Q: How does an antibody hold a patch where greasy side chains on strands lie among charges of both signs, with acidic and polar loops at the edge? The target is a T9SS type A sorting domain-containing protein from a Bacteroidota bacterium.
Target sequence: MYSIIDPEKTYDNANICLSQGILYRTQNNQISNSGFLIFPNPAYDNLHINFEIEDDQRATLLIQNGIGQVVQEEILMGSVKERIFNIQNLSNGVYTVKMRLNNEIIHQEKLVILR
Starting antibody Fv, heavy then light chain: VH: DVQLQESGPSLVKPSQTLSLTCSVTGDSITNDFWSWIRKFPGNRLEYMGYVSYAGLTKYNPSLKSRISITRDTSKNQYYLDLNSVTTEDTATYYCANFDGDYWGQGTLVTVSA VL: DIVLTQSPATLSVTPGNSVSLSCRASQSVYNEVHWYQQKSHESPRLLIKFANKLQSGIPSRFSGSGSGTDFTLSINSVETEDFGMYFCQQILEFPPTFGGGTKLEIK

The predicted pose of the binder on its target:
Amino acid sequence: MYSIIDPEKTYDNANICLSQGILYRTQNNQISNSGFLIFPNPAYDNLHINFEIEDDQRATLLIQNGIGQVVQEEILMGSVKERIFNIQNLSNGVYTVKMRLNNEIIHQEKLVILR
Amino acid sequence: DVQLQESGPSLVKPSQTLSLTCSVTGDSITNDFWSWIRKFPGNRLEYMGYVSYAGLTKYNPSLKSRISITRDTSKNQYYLDLNSVTTEDTATYYCANFDGDYWGQGTLVTVSA
Amino acid sequence: DIVLTQSPATLSVTPGNSVSLSCRASQSVYNEVHWYQQKSHESPRLLIKFANKLQSGIPSRFSGSGSGTDFTLSINSVETEDFGMYFCQQILEFPPTFGGGTKLEIK
Repeated sequence: MYSIIDPEKTYDNANICLSQGILYRTQNNQISNSGFLIFPNPAYDNLHINFEIEDDQRATLLIQNGIGQVVQEEILMGSVKERIFNIQNLSNGVYTVKMRLNNEIIHQEKLVILR
Repeated sequence: DVQLQESGPSLVKPSQTLSLTCSVTGDSITNDFWSWIRKFPGNRLEYMGYVSYAGLTKYNPSLKSRISITRDTSKNQYYLDLNSVTTEDTATYYCANFDGDYWGQGTLVTVSA
Repeated sequence: DIVLTQSPATLSVTPGNSVSLSCRASQSVYNEVHWYQQKSHESPRLLIKFANKLQSGIPSRFSGSGSGTDFTLSINSVETEDFGMYFCQQILEFPPTFGGGTKLEIK
């Protein structure tokens, strides 16, 4: 897949899944400072995360199942703007992906895992 | 003011389980990632693993299935169990938060027959 | 695992002189390096986060620099209280690994 959206490149919405279309438009239109994108959605084995925090910050990515249990956590370092995480151990279902910075949830997205 | 204190036995026999406690005061252990780190004779430091905000753990692959880190949020403590120890596990053991702001004073554990 | 190589292993210095301690990573760790001081019979003390962020309560004679694979801890006008071990740590990839340390001793 792709790891970063180039702001100087024009993207056709038909080449981006529905969950990414909102973030793509936000980044290109400068509507919001949301630097958080998860894809693909629905996901299969790997989850790609694009995010933006300061180079001297550390955040935590949380994946919660349908009853609110945290089933996966990943540390995100501000020097890196994208990560790929293996999610093969998570069953099919609907999850919530949260990004925690300074003890606050600053981003939240729904994730569907469908195999 | 956050403070950490290791406690546990200073001598463990080979093949036994090394068990240590870290008592945390000044903050809730649910507010950070909490680590175990050890320093071998000869000044080599090894990161052993952590327990996270949500109680999830991650362990250094070098320790494989010998390590277990648990916590008790009601006592504001977290624990290290290291199974099947050998003399090579003789080290000073530290508890610390993940970012390294707070460390316990360290406890020397000697593994010998 | 990312290997951090610190040099020199031992650095002898007369108080008042300035020194630089090297930490080299086996692959790029961006700015994700912390520096610690450890004196005899004490726990590690965090000096620098993220290559160059001096921590609260640390004297301004300490500074850090570097990115990628090469990192430096500098001590301007070394004082007698600065003697001890210095370790770098990378925090980019799990497990966070430490360098082998540099012993700073009086000349």

A: By meeting each part with matching chemistry. On the target, R58 and R100 are positive, E73, D55 and D56 are negative, and T60, L62, I75 and M77 offer packing surface. In the starting model, H:D32 and H:D99 form salt bridges with R58, H:F98 and H:Y50 pack on I75, and the light chain covers M77, S79 and the D55–D56 loop. H: and L: mark the antibody chains, each numbered sequentially; residues without a prefix are the target's. All structures and outcomes here are computed, not measured, so real binding remains unknown.

Q: The first round makes three replacements together: H:L56S in CDR-H2, L:E32N in CDR-L1 and L:F50Y in CDR-L2. What happens?

A: The trio is predicted to bind better than the start, and all three carry forward as the new parent sequence. H:L56 packs on V70, Q72 and E73, whereas H:S56 hydrogen-bonds to E73. L:N32 keeps packing on M77 and a hydrogen bond to S79, but loses some of L:E32's contact with S79. L:Y50 stays on D56, and L:N31 gains a bond to S79. Serine's polarity may suit acidic E73 better than leucine's grease, though the round cannot divide the credit.

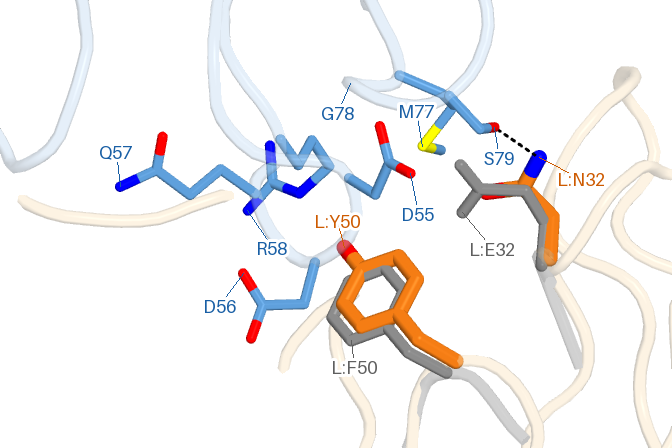
L:E32N and L:F50Y, with old side chains gray, new ones orange and target residues D55, D56, Q57, R58, M77, G78 and S79 blue. Dashes in these pictures mark polar contacts in a single prediction; the description keeps to bonds found in a majority of the models.

Q: Next come H:Y50V in CDR-H2 and L:L92M in CDR-L3. Does the pair help?

A: No, it ranks far lower, and the parent sequence stands. H:Y50 packs on I75 in the parent, while L:L92 only grazes M77 and V80. The variant's model is too uncertain for its new contacts to be read. Valine is smaller than tyrosine and has no ring, so poorer cover of I75 is a possible reason, but the methionine's share is unknown.

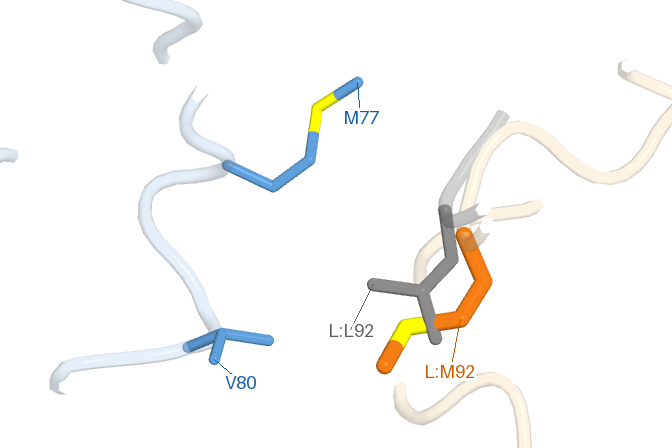
L:L92M, with the variant laid onto the earlier design's pose and target residues M77 and V80 drawn.

Q: What about H:T30I, a single replacement in CDR-H1?

A: The predicted effect is neutral, so it is not adopted. Threonine and isoleucine alike make only slight contact with R100. A side chain this marginal probably has little influence, whether polar or greasy.

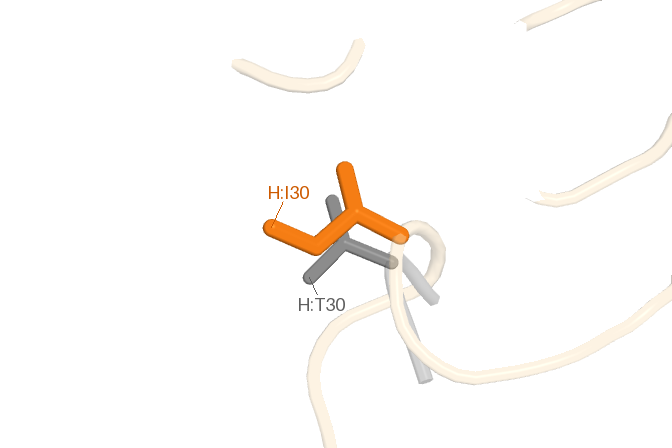
H:T30I, with no target residue close enough to be drawn.

Q: The light chain then takes L:Y30K in CDR-L1 and L:Y50F in CDR-L2. Better or worse?

A: Neither: the pair ranks level with the parent sequence, which is kept. L:K30 still packs on S79 and V80, as L:Y30 does. L:F50 still packs on D56 and also reaches Q57. The likely reason is that both side chains are long enough to preserve the original packing.

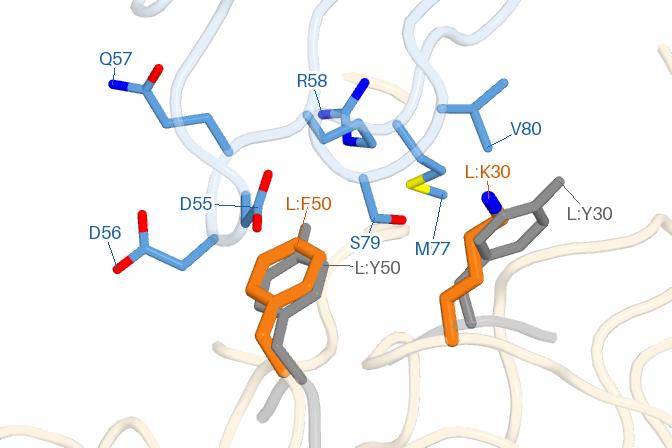
L:Y50F and L:Y30K, with target residues D55, D56, Q57, R58, M77, S79 and V80 drawn.

Q: How does H:D99Y in CDR-H3 fare on its own?

A: It is predicted to diminish binding severely, and it is dropped. H:D99 forms a salt bridge with R58. No reliable placement emerges for the tyrosine, but a neutral side chain cannot replace that charge pairing, which probably accounts for much of the loss.

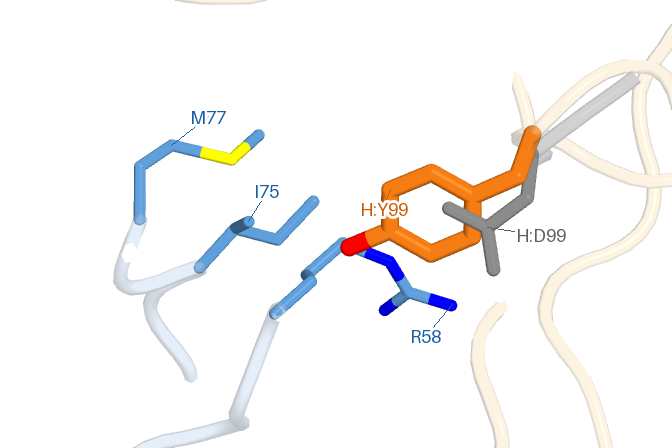
H:D99Y, with the variant laid onto the earlier design's pose and target residues R58, I75 and M77 drawn.

Q: Now H:Y53R in CDR-H2 joins L:Y30K and L:Y50F. What does the arginine do?

A: The trio is predicted to bind worse, and the parent sequence stays. H:Y53 packs on T60, L62 and R100. H:R53 keeps R100 but gives up T60 and L62, gaining a hydrogen bond to N103 and a backbone hydrogen bond to E73. The light-chain pair is neutral on this same parent, so suspicion falls on the arginine, whose positive charge sits close to that of R100.

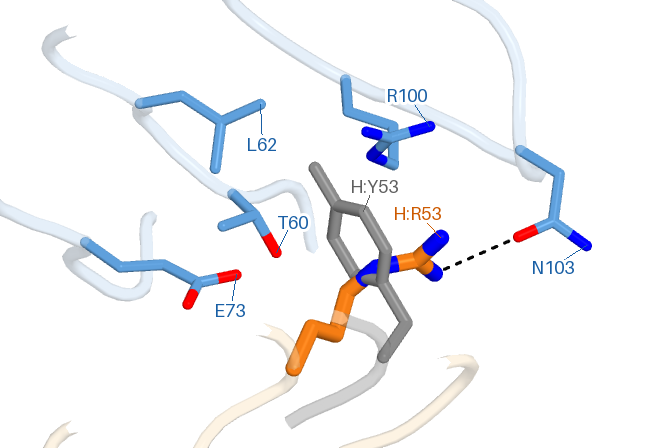
H:Y53R, with target residues T60, L62, E73, R100 and N103 drawn.

Q: Suppose two CDR-H2 tyrosines lose their hydroxyls together, H:Y50F and H:Y53F?

A: Predicted binding hardly moves, and neither is carried forward. H:F50 packs on I75 just as H:Y50 does, and H:F53 keeps T60, L62 and R100. Since the aromatic rings do the packing in both versions, a small overall effect is unsurprising.

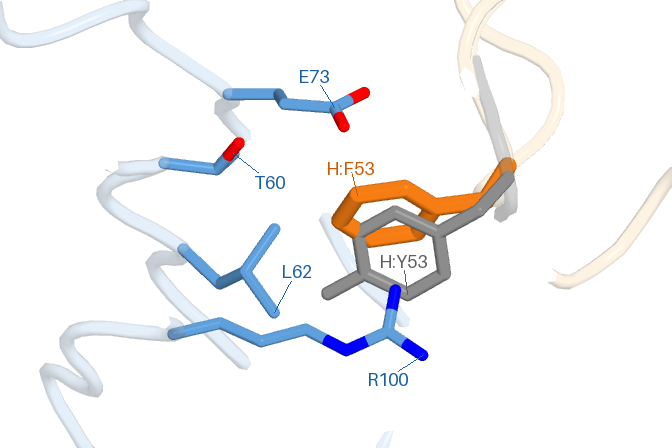
H:Y53F, with target residues T60, L62, E73 and R100 drawn.

Q: And H:Y53F without its partner?

A: Alone, it is predicted to boost binding, and it joins the parent sequence. The phenylalanine makes the same contacts as the tyrosine, and H:S56 even loses its hydrogen bond to E73 in this model, so the contacts do not explain the gain. Set beside the previous round, the result hints that H:Y50F cancels the benefit.

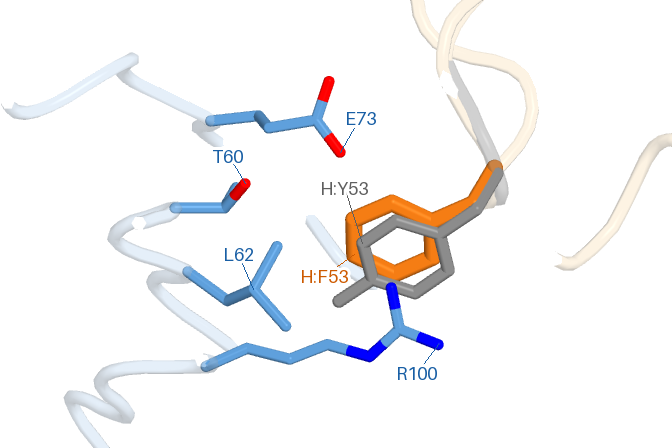
H:Y53F as a lone replacement, with target residues T60, L62, E73 and R100 drawn.

Q: From this new parent, the next round combines H:F53R with L:Y30K and L:N32I. Does arginine fare differently here?

A: The combination ranks lower and is set aside. H:R53 again keeps R100 and bonds to N103, but loses the packing on T60 and L62. L:I32 retains M77 without the hydrogen bond to S79, and the salt bridge between L:K53 and D56 disappears. Like charges near R100 again offer a plausible reason, though this round alone cannot isolate the arginine.

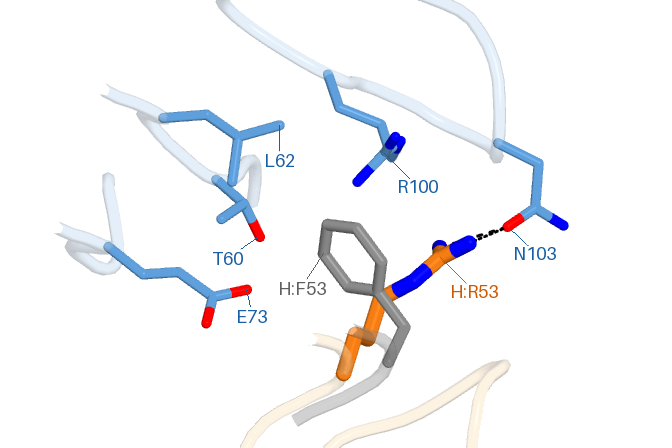
H:F53R, with target residues T60, L62, E73, R100 and N103 drawn.

Q: What follows from H:Y50F and H:A54N in CDR-H2, with L:I91F in CDR-L3?

A: A steep predicted loss, so the parent sequence is unchanged. There, H:Y50 packs on I75, L:I91 packs on M77, and H:A54 lies at the margin of V70 and E73. The variant's model gives no dependable contacts, and nothing separates the three replacements, so the cause stays open.

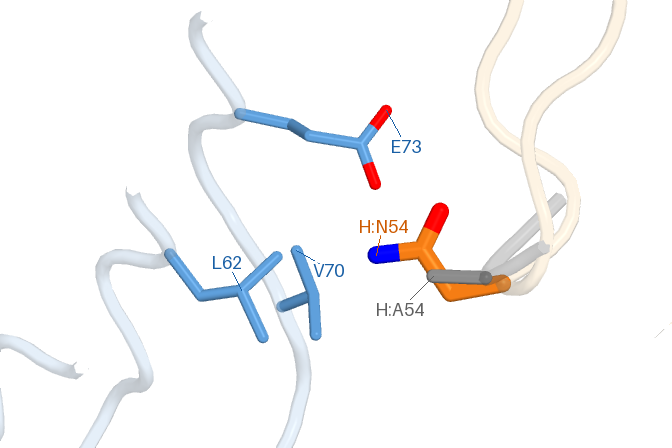
H:A54N, with the variant laid onto the earlier design's pose and target residues L62, V70 and E73 drawn.

Q: H:Y50R in CDR-H2 and L:K53G in CDR-L2 come next. Can a positive charge serve at H:50?

A: Not in this pairing, which is predicted to bind far worse and is rejected. H:Y50 packs on I75, and L:K53 packs on D56 and forms a salt bridge with it. The new contacts cannot be read with confidence. Arginine puts charge where a ring meets greasy I75, and glycine removes a charge partner for D56; either could be costly.

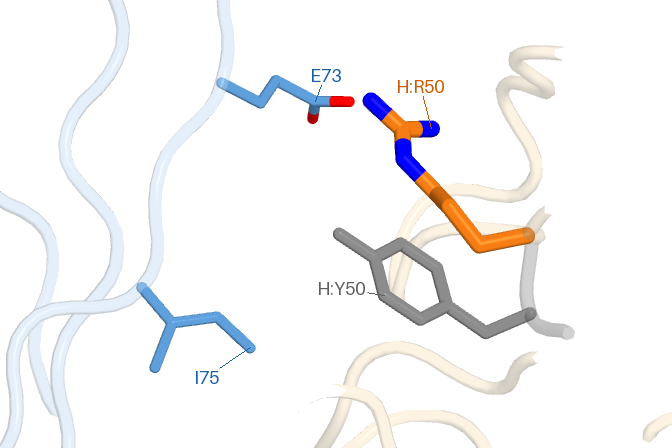
H:Y50R, with target residues E73 and I75 drawn.

Q: How does L:N32I in CDR-L1 do by itself?

A: It makes no real difference, and asparagine stays. L:N32 packs on M77 and hydrogen-bonds to S79; L:I32 packs on both. Elsewhere, the model loses the salt bridge from L:K53 to D56 and the packing of L:L92 on M77. Greasy contact may compensate for the lost polar one.

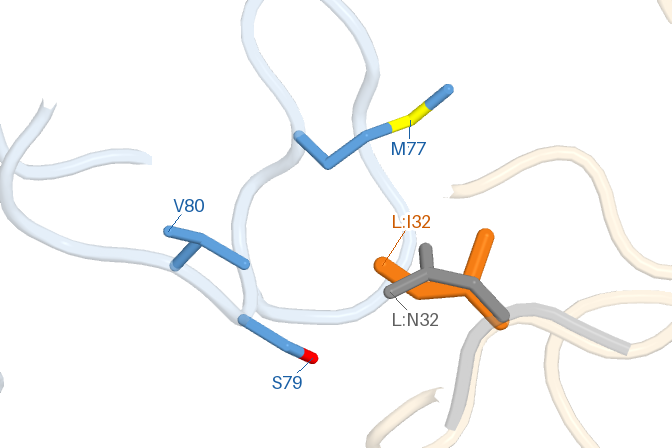
L:N32I, with target residues M77, S79 and V80 drawn.

Q: Does L:Y50F, alone in CDR-L2, change the ranking?

A: It leaves the ranking about where it was, and tyrosine remains. Either ring packs on D56, so the hydroxyl seems to matter little. The variant's model also loses L:L92's packing on M77, without a clear penalty.

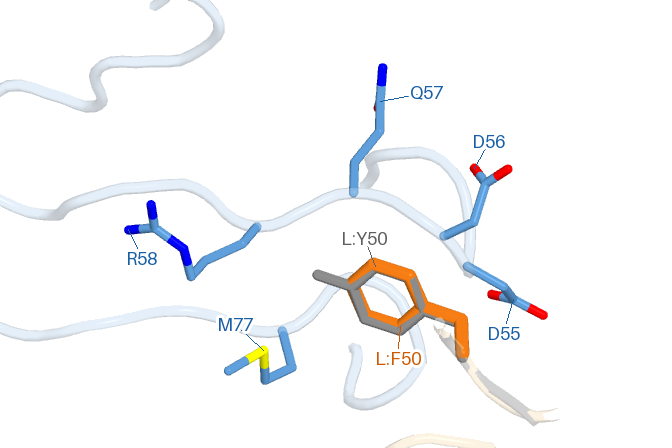
L:Y50F, with target residues D55, D56, Q57, R58 and M77 drawn.

Q: What if H:F33G in CDR-H1 is paired with H:D99Q in CDR-H3?

A: The predicted effect is strongly negative, and both are discarded. H:F33 packs on T60, E73 and I75, while H:D99 holds R58 by a salt bridge. The variant has no trustworthy pose. Glycine has no side chain to pack and glutamine has no charge to offer R58, so both losses may contribute.

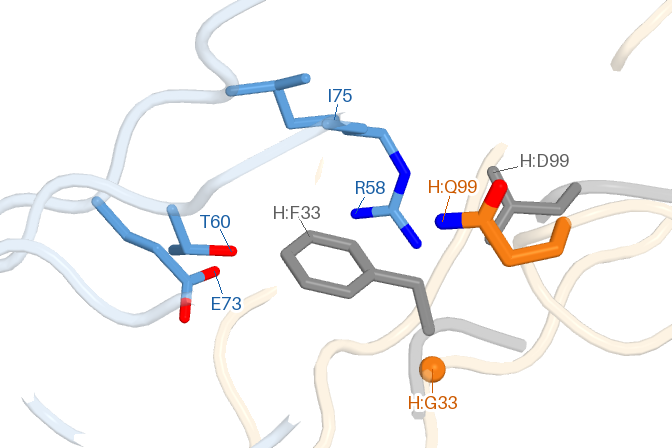
H:F33G and H:D99Q, with the variant laid onto the earlier design's pose and target residues R58, T60, E73 and I75 drawn.

Q: H:S52 in CDR-H2 hydrogen-bonds to acidic E73. Would H:S52R make a stronger partner?

A: Opposite charges make that tempting, yet H:S52R ranks far below the parent sequence, which is retained. The arginine has no confidently modelled contacts. Its bulk is the likelier problem, in a place where a small serine already sits against E73.

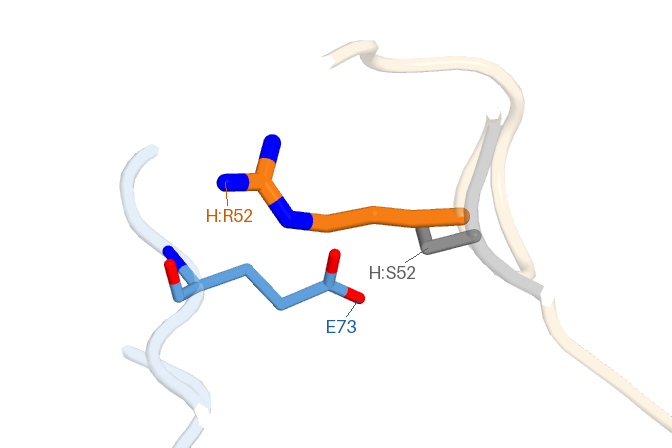
H:S52R, with the variant laid onto the earlier design's pose and target residue E73 drawn.

Q: The next round shrinks one CDR-H2 residue and enlarges another: H:S52A with H:A54Y. The result?

A: Together they are predicted to bind better, and both enter the parent sequence. H:A52 packs on E73 in place of serine's hydrogen bond. H:Y54 packs on L62, V70 and E73, where H:A54 has only marginal contact, and its backbone bonds to E73. H:F53 and H:S56 also gain backbone bonds to E73, and the H:S56 side chain bonds there too. The larger aromatic surface is a plausible source of the gain, but the two are not tested apart.

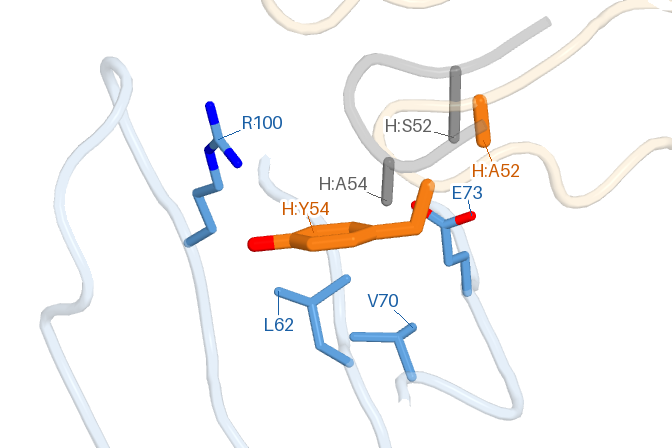
H:A54Y and H:S52A, with target residues L62, V70, E73 and R100 drawn.

Q: Does L:Y50F behave differently on this improved parent?

A: No, the forecast is again level, and L:Y50 is kept. Phenylalanine packs on D56 and Q57, tyrosine on D56 alone. The shared ring probably matters more than the hydroxyl.

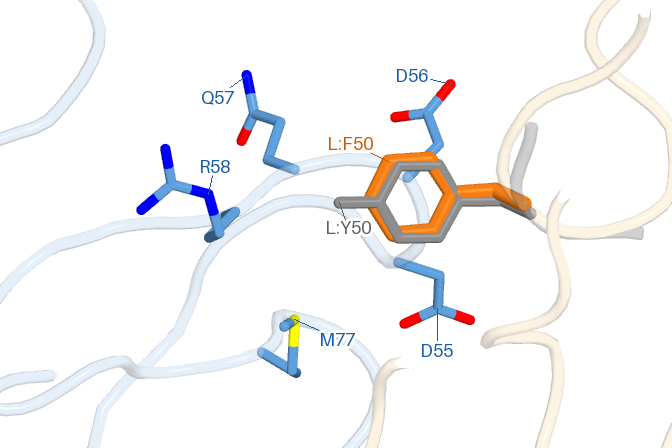
L:Y50F on the later parent, with target residues D55, D56, Q57, R58 and M77 drawn.

Q: Finally, H:N31T in CDR-H1 is combined with H:S56W in CDR-H2. Does a large ring help at H:56?

A: The pair is predicted to bind far worse, so neither is adopted. H:S56 holds E73 through side-chain and backbone hydrogen bonds. H:W56 loses those, packing instead on V71, Q72 and E73 and bonding to the backbone of V70. H:31 is marginal in both versions. Tryptophan's bulk may disrupt a spot suited to serine, though the pair is not separated.

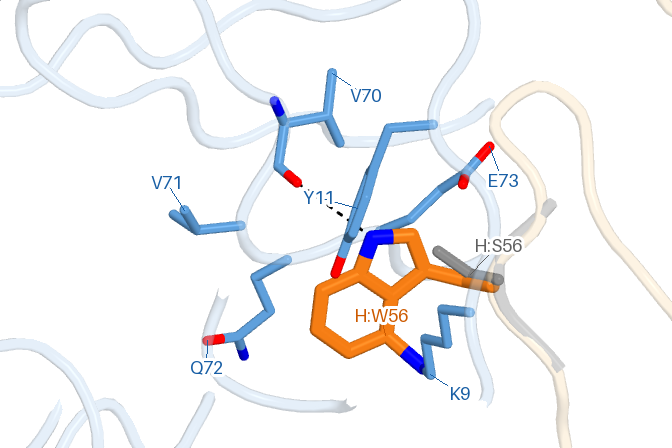
H:S56W, with the old binder laid onto the new pose and target residues K9, Y11, V70, V71, Q72 and E73 drawn.

Q: Which sequence ends up on top?

A: The parent carrying H:S52A, H:Y53F, H:A54Y, H:L56S, L:E32N and L:F50Y. It ranks far higher than the starting design.
Final design, heavy then light chain: VH: DVQLQESGPSLVKPSQTLSLTCSVTGDSITNDFWSWIRKFPGNRLEYMGYVAFYGSTKYNPSLKSRISITRDTSKNQYYLDLNSVTTEDTATYYCANFDGDYWGQGTLVTVSA VL: DIVLTQSPATLSVTPGNSVSLSCRASQSVYNNVHWYQQKSHESPRLLIKYANKLQSGIPSRFSGSGSGTDFTLSINSVETEDFGMYFCQQILEFPPTFGGGTKLEIK

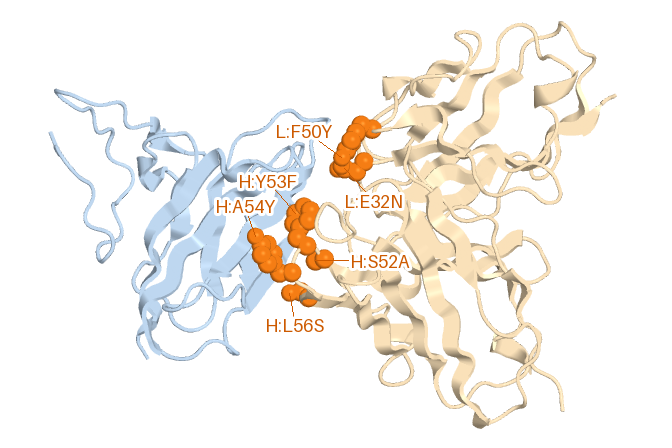
The whole final complex, with the target pale blue, the binder pale orange and the side chains that differ from the start as orange spheres.

Q: So what does this target want from a binder?

A: The predictions favor a negative charge facing R58. H:D99 is the clearest case, since tyrosine alone there is very costly; H:D32 makes the same kind of salt bridge but is never varied. They also favor aromatic rings over the strands: phenylalanine at H:53 on T60 and R100, and probably the rings at H:33 and H:50 on I75, although every change at those last two comes with company.

Around E73, residue size matters. H:52 should stay small, as arginine alone fails badly there. H:56 appears to suit serine, while H:54 seems to welcome tyrosine, with credit shared in both cases. On the light chain, L:50 accepts either tyrosine or phenylalanine against D56, and L:32 accepts asparagine or isoleucine near M77 and S79. L:I91 on M77 and L:K53 beside D56 are sensible to keep, but their own importance is unresolved.

What to avoid is arginine at H:53 near R100, bulk at H:52, and loss of the acid at H:99. An attractive opposite charge or a longer list of contacts does not guarantee a better predicted binder.